# Mutating a nanobody against a MarR family regulator

The target is a MarR family transcriptional regulator from Ilyobacter.

Target sequence: MKEPLGRTVKFLNIEIRKFLDFHLNEYQLGNGQFAIVIEVSENKGINQDALAQKMGVDKTTIAKTVKKLVENGYIIKEEDENDRRSKKLYTTHKADLIFKKIKKLINLEKQVLTHGISQEEIKIFLKVVDCMKSNISEYLESGGSSDWKK

Starting nanobody binder, numbered sequentially along the chain: QVQLVESGGGLVQPGGSLRLSCAASGFTLSDARNAWFRQAPGKEREGVSWLRRITGEPTYVDSVKDRFTISRHNANNTVYLQMNMLKPEDTAIYYCAARRESELSPFLGYRNYWGQGTQVTVSS

The predicted pose of the binder on its target:
Amino acid sequence: MKEPLGRTVKFLNIEIRKFLDFHLNEYQLGNGQFAIVIEVSENKGINQDALAQKMGVDKTTIAKTVKKLVENGYIIKEEDENDRRSKKLYTTHKADLIFKKIKKLINLEKQVLTHGISQEEIKIFLKVVDCMKSNISEYLESGGSSDWKK
Amino acid sequence: QVQLVESGGGLVQPGGSLRLSCAASGFTLSDARNAWFRQAPGKEREGVSWLRRITGEPTYVDSVKDRFTISRHNANNTVYLQMNMLKPEDTAIYYCAARRESELSPFLGYRNYWGQGTQVTVSS
Repeated sequence: MKEPLGRTVKFLNIEIRKFLDFHLNEYQLGNGQFAIVIEVSENKGINQDALAQKMGVDKTTIAKTVKKLVENGYIIKEEDENDRRSKKLYTTHKADLIFKKIKKLINLEKQVLTHGISQEEIKIFLKVVDCMKSNISEYLESGGSSDWKK
Repeated sequence: QVQLVESGGGLVQPGGSLRLSCAASGFTLSDARNAWFRQAPGKEREGVSWLRRITGEPTYVDSVKDRFTISRHNANNTVYLQMNMLKPEDTAIYYCAARRESELSPFLGYRNYWGQGTQVTVSS
């Protein structure tokens, strides 16, 4: 094999990243902020401590990020009547509109990436990538470094 | 709501067999990578067996290879672990796990779902 396989995948990811940043820059949300908004959307009413634990991120980072998301109108906090130190997190309608736009963007990304490539070649590519991801995960697991978090 | 429910654990003598079941609800198991993990007393949770998502190919850690068989029955949305020639070293809580990818954001890592676990004890 002539090309460094890992480097090839890395540069494809860089190009996809550029595409996503181009279309999502107007929302002024970084990768971590998108991840938190999605997590709250899927776990409505989650508190910040539970969110930090679920995402494996320290509490200070979660608090700062949530504060910015509230200021930008993506998340609201509600008081928990049973625990005044704990606030429940919910996404807003503004966040829901972004999810709709992200779905459209993912379809556009697919169209751009697959231009000039047959469906059969894409099916093979997806199969190969899944196998490569599994090979790395299994290698790490056999070495005692599980990437399956609780 | 995604749920994974294990069953089939118990007490068995060395050399015996058990079949663990993991019934999934809230998603289709064949759309995910399926796995069995175990945690022995005083040890870290470790992977035991996996099914690859697209090919369905089973893989195993060396310590259970040729003794354990992972399989999936799509009709009942259940993954199994057939455990033969059990040893005291196989004593552990066994967990069913599934790994899904989010369609909403390329910024998320994998979504791992876990069952509550089922106890397997291999003792004379």

All structures and effects on binding here are computed predictions, not measurements.

## R to A at position 33, T to G at position 59

Problem: Do these mutations strengthen predicted binding?

Solution: No, predicted binding gets far weaker. Binder R33 forms a salt bridge with target E138, hydrogen-bonds to S137 and lies against S134 and W148. Binder T59 also hydrogen-bonds to target E138. Alanine and glycine lack these polar groups, but the mutant cannot be placed reliably, and neither mutation can be blamed alone.

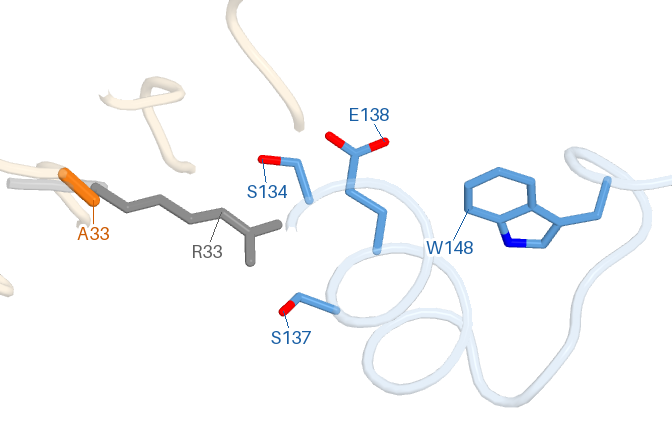
R to A at position 33, with the old side chain gray, the new one orange, and target S134, S137, E138 and W148 blue. In every panel, a dashed line is a polar contact in that particular model; some don't hold up in repeat predictions, and the text doesn't count them.

## R to K at position 111

Problem: Could this mutation cost the binder some of its modelled grip?

Solution: No, the modelled grip stays about as before. Lysine keeps arginine's salt bridges to target E39 and E42, so either positive side chain seems adequate. The starting sequence remains the working design.

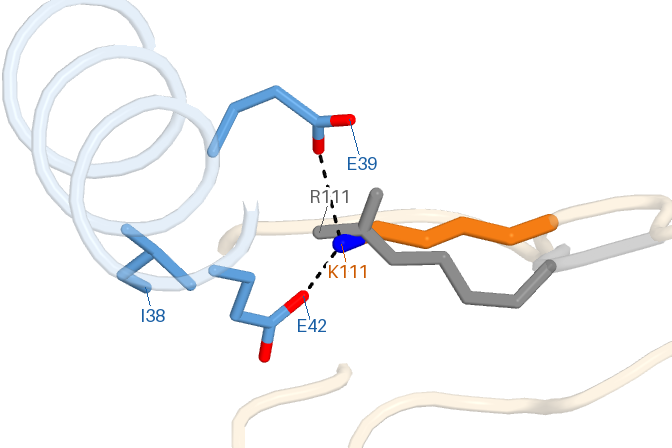
R to K at position 111, with target I38, E39 and E42.

## S to T at position 102

Problem: Is this mutant a predicted gain or loss for binding?

Solution: Seemingly neither, and it is not kept. Neither small hydroxyl side chain touches the target steadily. Binder P106 loses contact with target L20, at no evident cost.

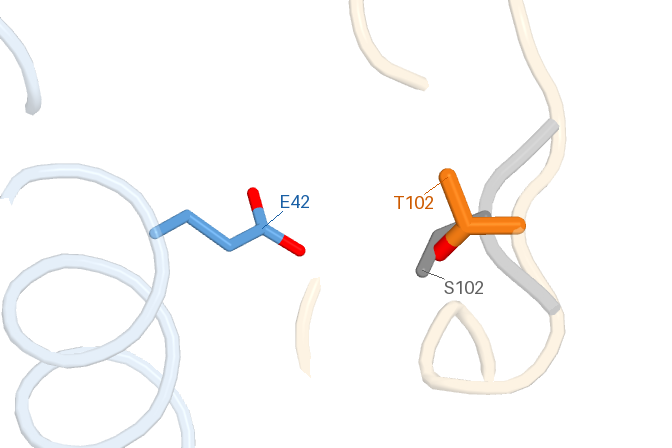
S to T at position 102, with target E42.

## P to I at position 58, L to W at position 104

Problem: If we make both mutations, do we lose predicted affinity?

Solution: Yes, predicted affinity falls sharply, and no dependable binding pose emerges. Binder P58 has no lasting contact, while L104 only grazes target I38, E42, I102, K103 and I106. Tryptophan may be too bulky there, or removing proline may reshape CDR2. Both mutations are discarded.

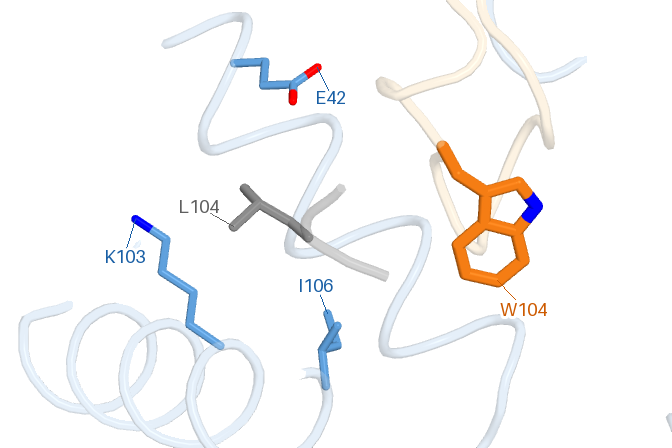
L to W at position 104, with the mutant laid onto the earlier pose beside target E42, K103 and I106.

## A to T at position 98

Problem: Can you tell whether this mutation improves or worsens computed binding?

Solution: Neither; it looks neutral in the prediction. Alanine and threonine both merely brush target W148, so the added hydroxyl and methyl seem to offer little. The working design keeps A98.

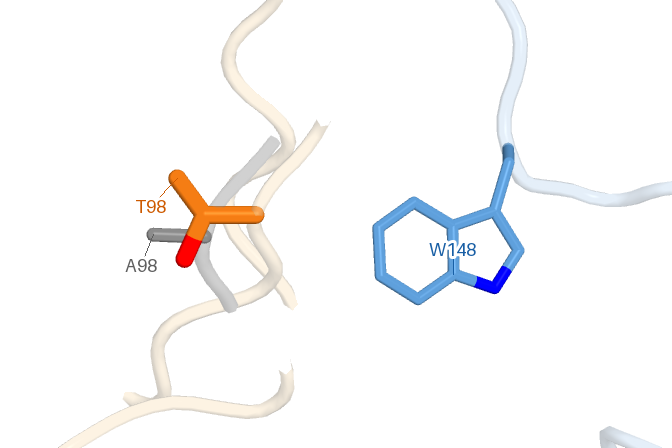
A to T at position 98, with target W148.

## S to D at position 102, N to Y at position 112

Problem: Does this pair strengthen predicted binding?

Solution: Yes, predicted binding strengthens, and both mutations enter the working design. Their own contacts do not explain why. Binder D102 sits near the like charge of target E42, and binder Y112 gives up asparagine's packing against target W148 without finding a steady partner.

Elsewhere, binder R33 and A35 leave target W148, and R33 loses its bond to target S137. Target E141 gains a salt bridge with binder R33 and hydrogen bonds with binder W50 and the G47 backbone. This rearrangement may underlie the gain, which cannot be assigned to either mutation alone.

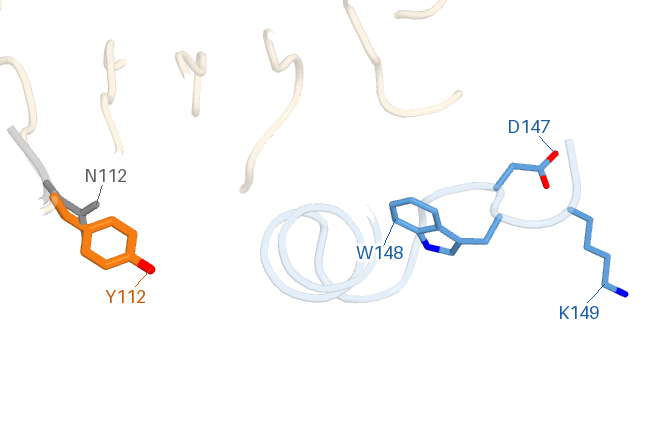
N to Y at position 112, with target D147, W148 and K149.

## D to N at position 102

Problem: Could this mutation loosen the binder's predicted grip?

Solution: No, the predicted grip hardly changes. Asparagine replaces the charge repulsion with a hydrogen bond to target E42, and binder L104 gains packing against target I38, F99 and I102. These attractive-looking contacts bring no clear benefit, so D102 stays.

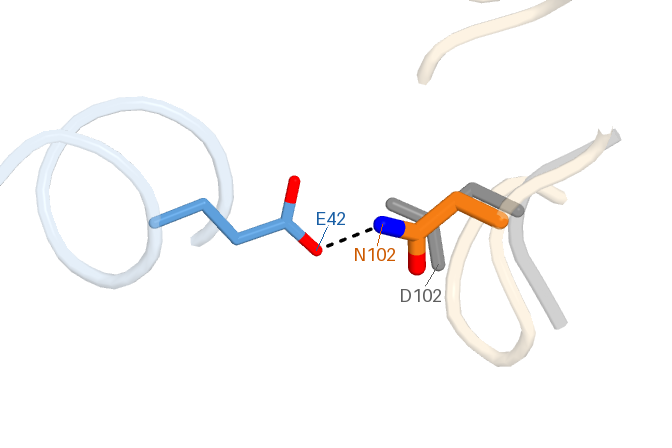
D to N at position 102, with target E42.

## P to Y at position 106

Problem: In your view, is this mutant a gain or a loss for modelled binding?

Solution: Seemingly a gain in modelled binding, and Y106 joins the working design. Proline rests against target L20, whereas tyrosine lies against target I106 and E109 and hydrogen-bonds to E109. A ring tipped with a hydroxyl plausibly suits this pairing of a nonpolar and an acidic residue. Binder Q1 and V2 also pick up contacts with target Q53.

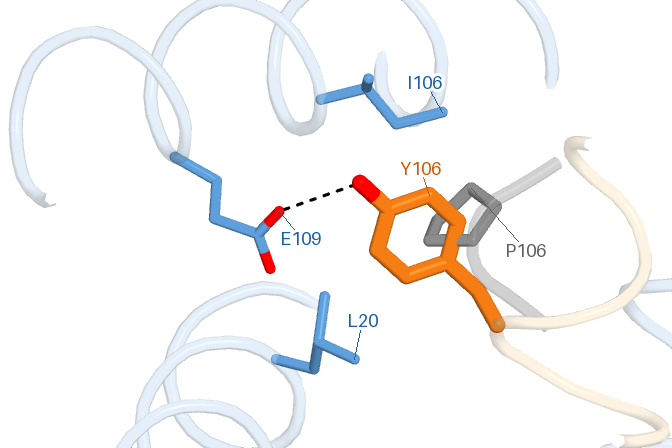
P to Y at position 106, with target L20, I106 and E109.

## Y to F at position 106

Problem: If we make this mutation, do we lose computed affinity?

Solution: Yes, computed affinity falls, so Y106 stays. Phenylalanine cannot hydrogen-bond to target E109 and settles against target R17 and L20 instead. The binder's contacts with target Q53 also disappear. Since only the hydroxyl is removed, that group probably holds the ring beside target I106 and E109.

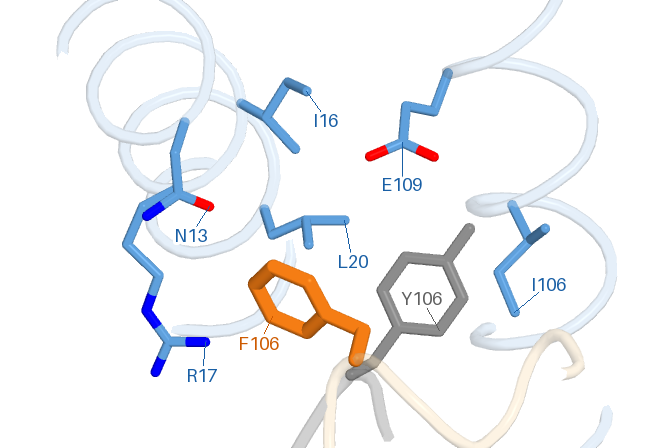
Y to F at position 106, with target N13, I16, R17, L20, I106 and E109.

## F to E at position 107

Problem: Can you tell whether this mutation improves or worsens predicted binding?

Solution: It worsens predicted binding greatly and is rejected. Binder F107 nestles among target L24, N31, F34, I38 and I102, while glutamate only skims target R17 and N31. This mostly hydrophobic patch likely welcomes a ring but cannot repay the cost of stripping water from a charge.

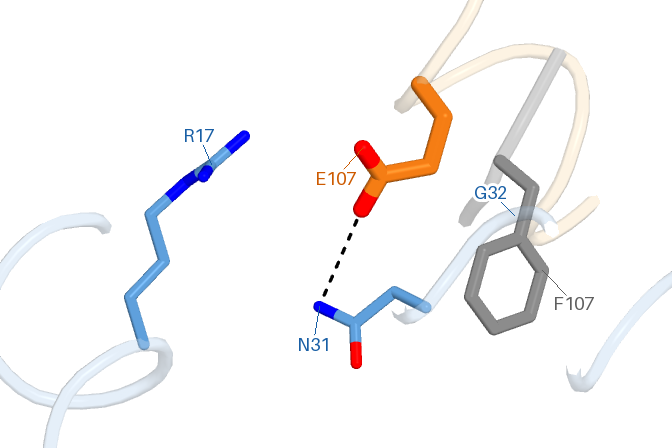
F to E at position 107, with the old binder laid onto the new pose beside target R17, N31 and G32.

## L to I at position 104

Problem: Does this mutation strengthen modelled binding?

Solution: No, modelled binding stays about the same, and L104 remains. Isoleucine preserves leucine's contacts with target A35 and I38 and adds E39 and M55. Binder W50 and Y106 lose some packing, which may offset the additions.

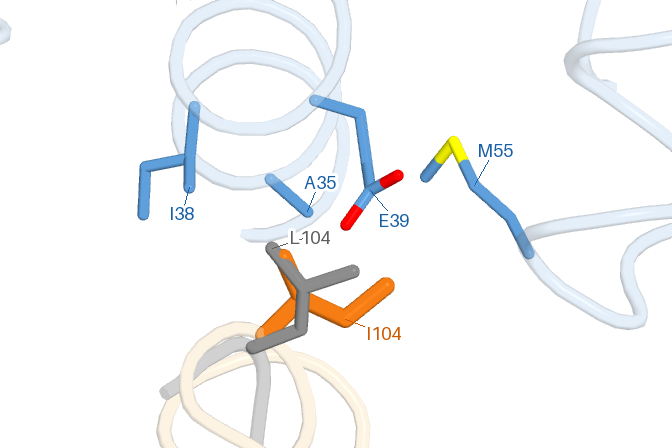
L to I at position 104, with target A35, I38, E39 and M55.

## W to Y at position 50

Problem: Could this mutation cost the binder some of its expected grip?

Solution: Yes, the expected grip loosens, so W50 stays. Like tryptophan, tyrosine touches target E138 and E141 and hydrogen-bonds to E141, but it misses S142. Tryptophan's broader ring may cover this helix better. Farther away, binder E103 loses its packing against target I106, and binder Y113 its bond to target G56.

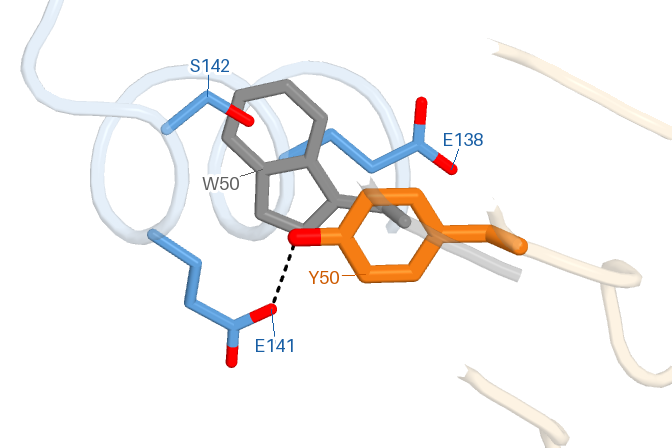
W to Y at position 50, with target E138, E141 and S142.

## I to Y at position 54, Y to L at position 113

Problem: Would you call this mutant a predicted gain or loss for binding?

Solution: Seemingly a loss in predicted binding, so neither mutation is kept. Binder Y54 retains isoleucine's contacts with target D130 and adds L126 and K127. Binder L113, however, loses tyrosine's hydrogen bonds to the backbone of target K54 and G56, and the contacts with target Q53 vanish. Those losses may outweigh the added packing, though neither mutation is tested alone.

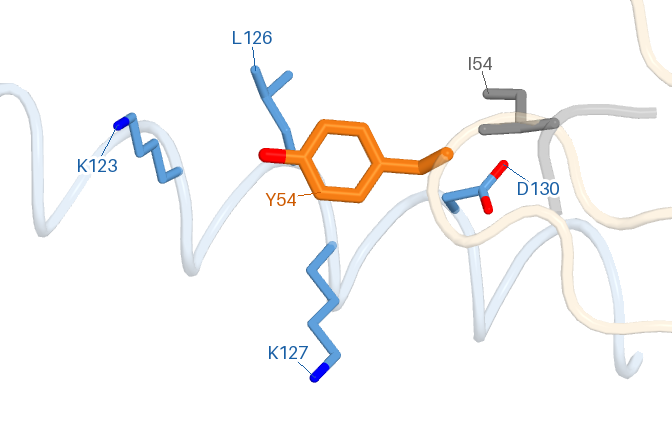
I to Y at position 54, with target K123, L126, K127 and D130.

## R to W at position 33, Y to I at position 106

Problem: If we make these mutations, do we lose predicted affinity?

Solution: Yes, predicted affinity falls steeply, and the working design stands. Binder W33 hydrogen-bonds to target S134 and leans on S137 and E141, but cannot reproduce arginine's salt bridge to E141. Isoleucine at binder position 106 loses tyrosine's hold on target I106 and E109 and finds no lasting replacement. Either loss, or both, could be responsible.

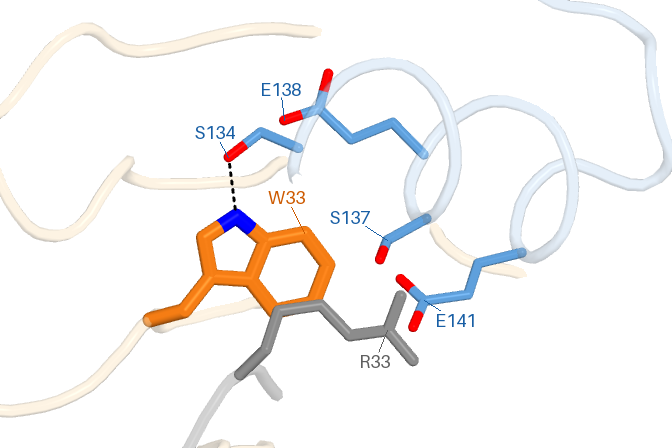
R to W at position 33, with target S134, S137, E138 and E141.

## T to N at position 59, Y to F at position 106

Problem: Can you tell whether this pair improves or worsens computed binding?

Solution: It worsens computed binding and is dropped. Binder N59 keeps threonine's hydrogen bond and packing with target E138. Binder F106 again leaves target I106 and E109, this time for I16, R17 and L20. That mutation is harmful alone and could explain the result, leaving asparagine's effect uncertain.

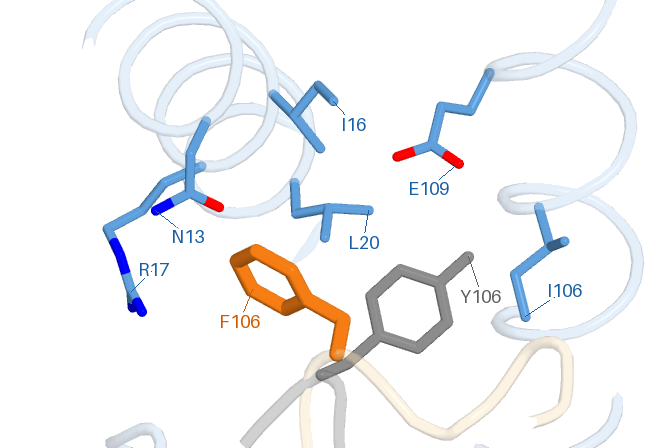
Y to F at position 106, with target N13, I16, R17, L20, I106 and E109.

## Y to Q at position 110

Problem: Does this mutation strengthen predicted binding?

Solution: No, predicted binding gets weaker, and Y110 stays. Tyrosine only grazes target K133 and glutamine has no steady partner, so direct contacts explain little. The binder also loses contact with target Q53 and S142, while its R100 gains a salt bridge to target E42. The ring may help shape CDR3 and thereby position the binder.

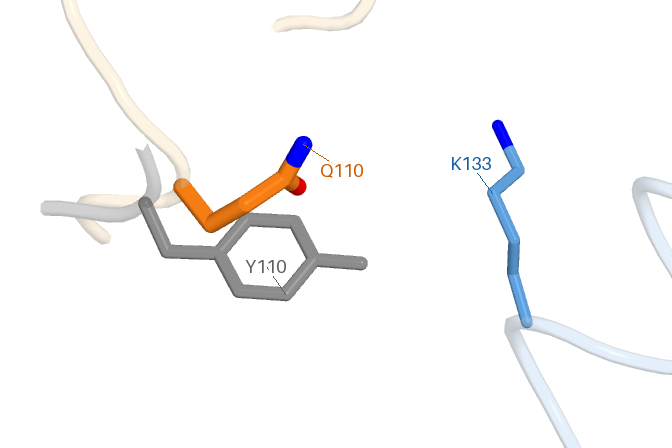
Y to Q at position 110, with target K133.

## E to D at position 103, Y to G at position 110

Problem: Could these mutations cost the binder some of its modelled grip?

Solution: Yes, the modelled grip loosens, and neither is kept. Binder E103 forms a salt bridge with target K103, whereas the shorter aspartate pairs with target K110; both touch target I106. Binder G110 makes no steady contact, and the contacts with target Q53 are lost again. Removing the Y110 ring may contribute, as with glutamine, but aspartate's share is unknown.

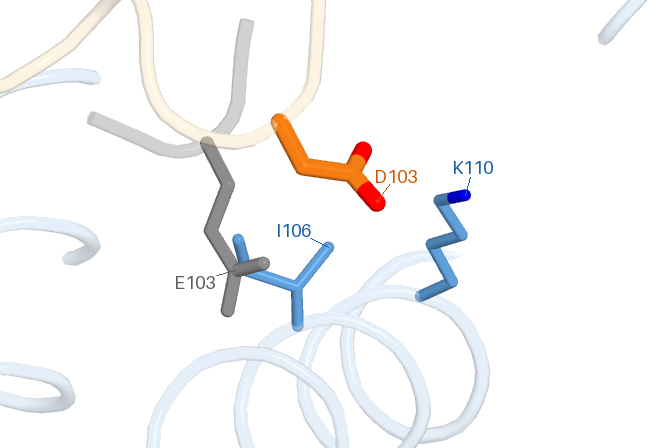
E to D at position 103, with the old binder laid onto the new pose beside target I106 and K110.

## The final design

The best design overall carries S to D at position 102, P to Y at position 106 and N to Y at position 112. It is predicted to bind far better than the start, with moderate confidence in the modelled interface.

Final sequence: QVQLVESGGGLVQPGGSLRLSCAASGFTLSDARNAWFRQAPGKEREGVSWLRRITGEPTYVDSVKDRFTISRHNANNTVYLQMNMLKPEDTAIYYCAARREDELSYFLGYRYYWGQGTQVTVSS

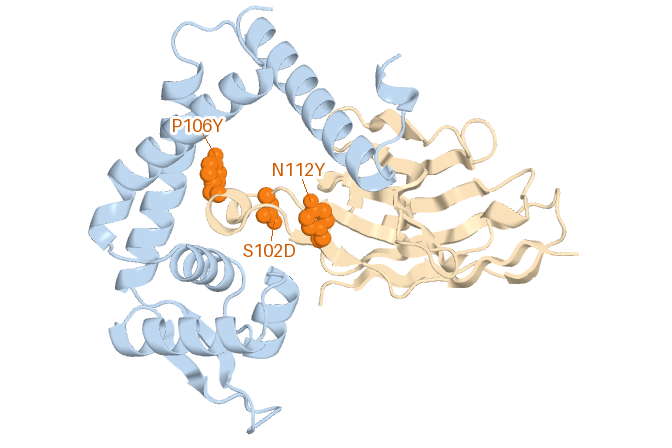
The whole final complex, with the target pale blue, the binder pale orange and side chains that differ from the start as orange spheres.

## What this target wants from a binder

In CDR3, the predictions favor tyrosine at position 106, where it can hydrogen-bond to target E109, and a hydrophobic ring at 107 for the patch around target L24, F34 and I38. Leucine and isoleucine serve about equally at 104. Tyrosine is preferred at 110 despite its slight contact and, on evidence from a paired mutation only, at 113, facing the backbone of target K54 and G56. Binder D102 and Y112 are favored as a pair, although the charge at 102 seems dispensable.

Against the target's acidic E138 and E141, the predictions favor tryptophan at binder position 50 and, less certainly, a positive charge at 33 and a hydrogen-bonding side chain at 59. Binder R52 also forms a salt bridge here but is never varied.

The predictions argue against an acidic residue at binder position 107, losing the hydroxyl at 106, shrinking the ring at 50 or removing it at 110. Replacing R33 and placing tryptophan at 104 also look risky, though each is seen only alongside another mutation. Extra contacts alone do not guarantee stronger predicted binding.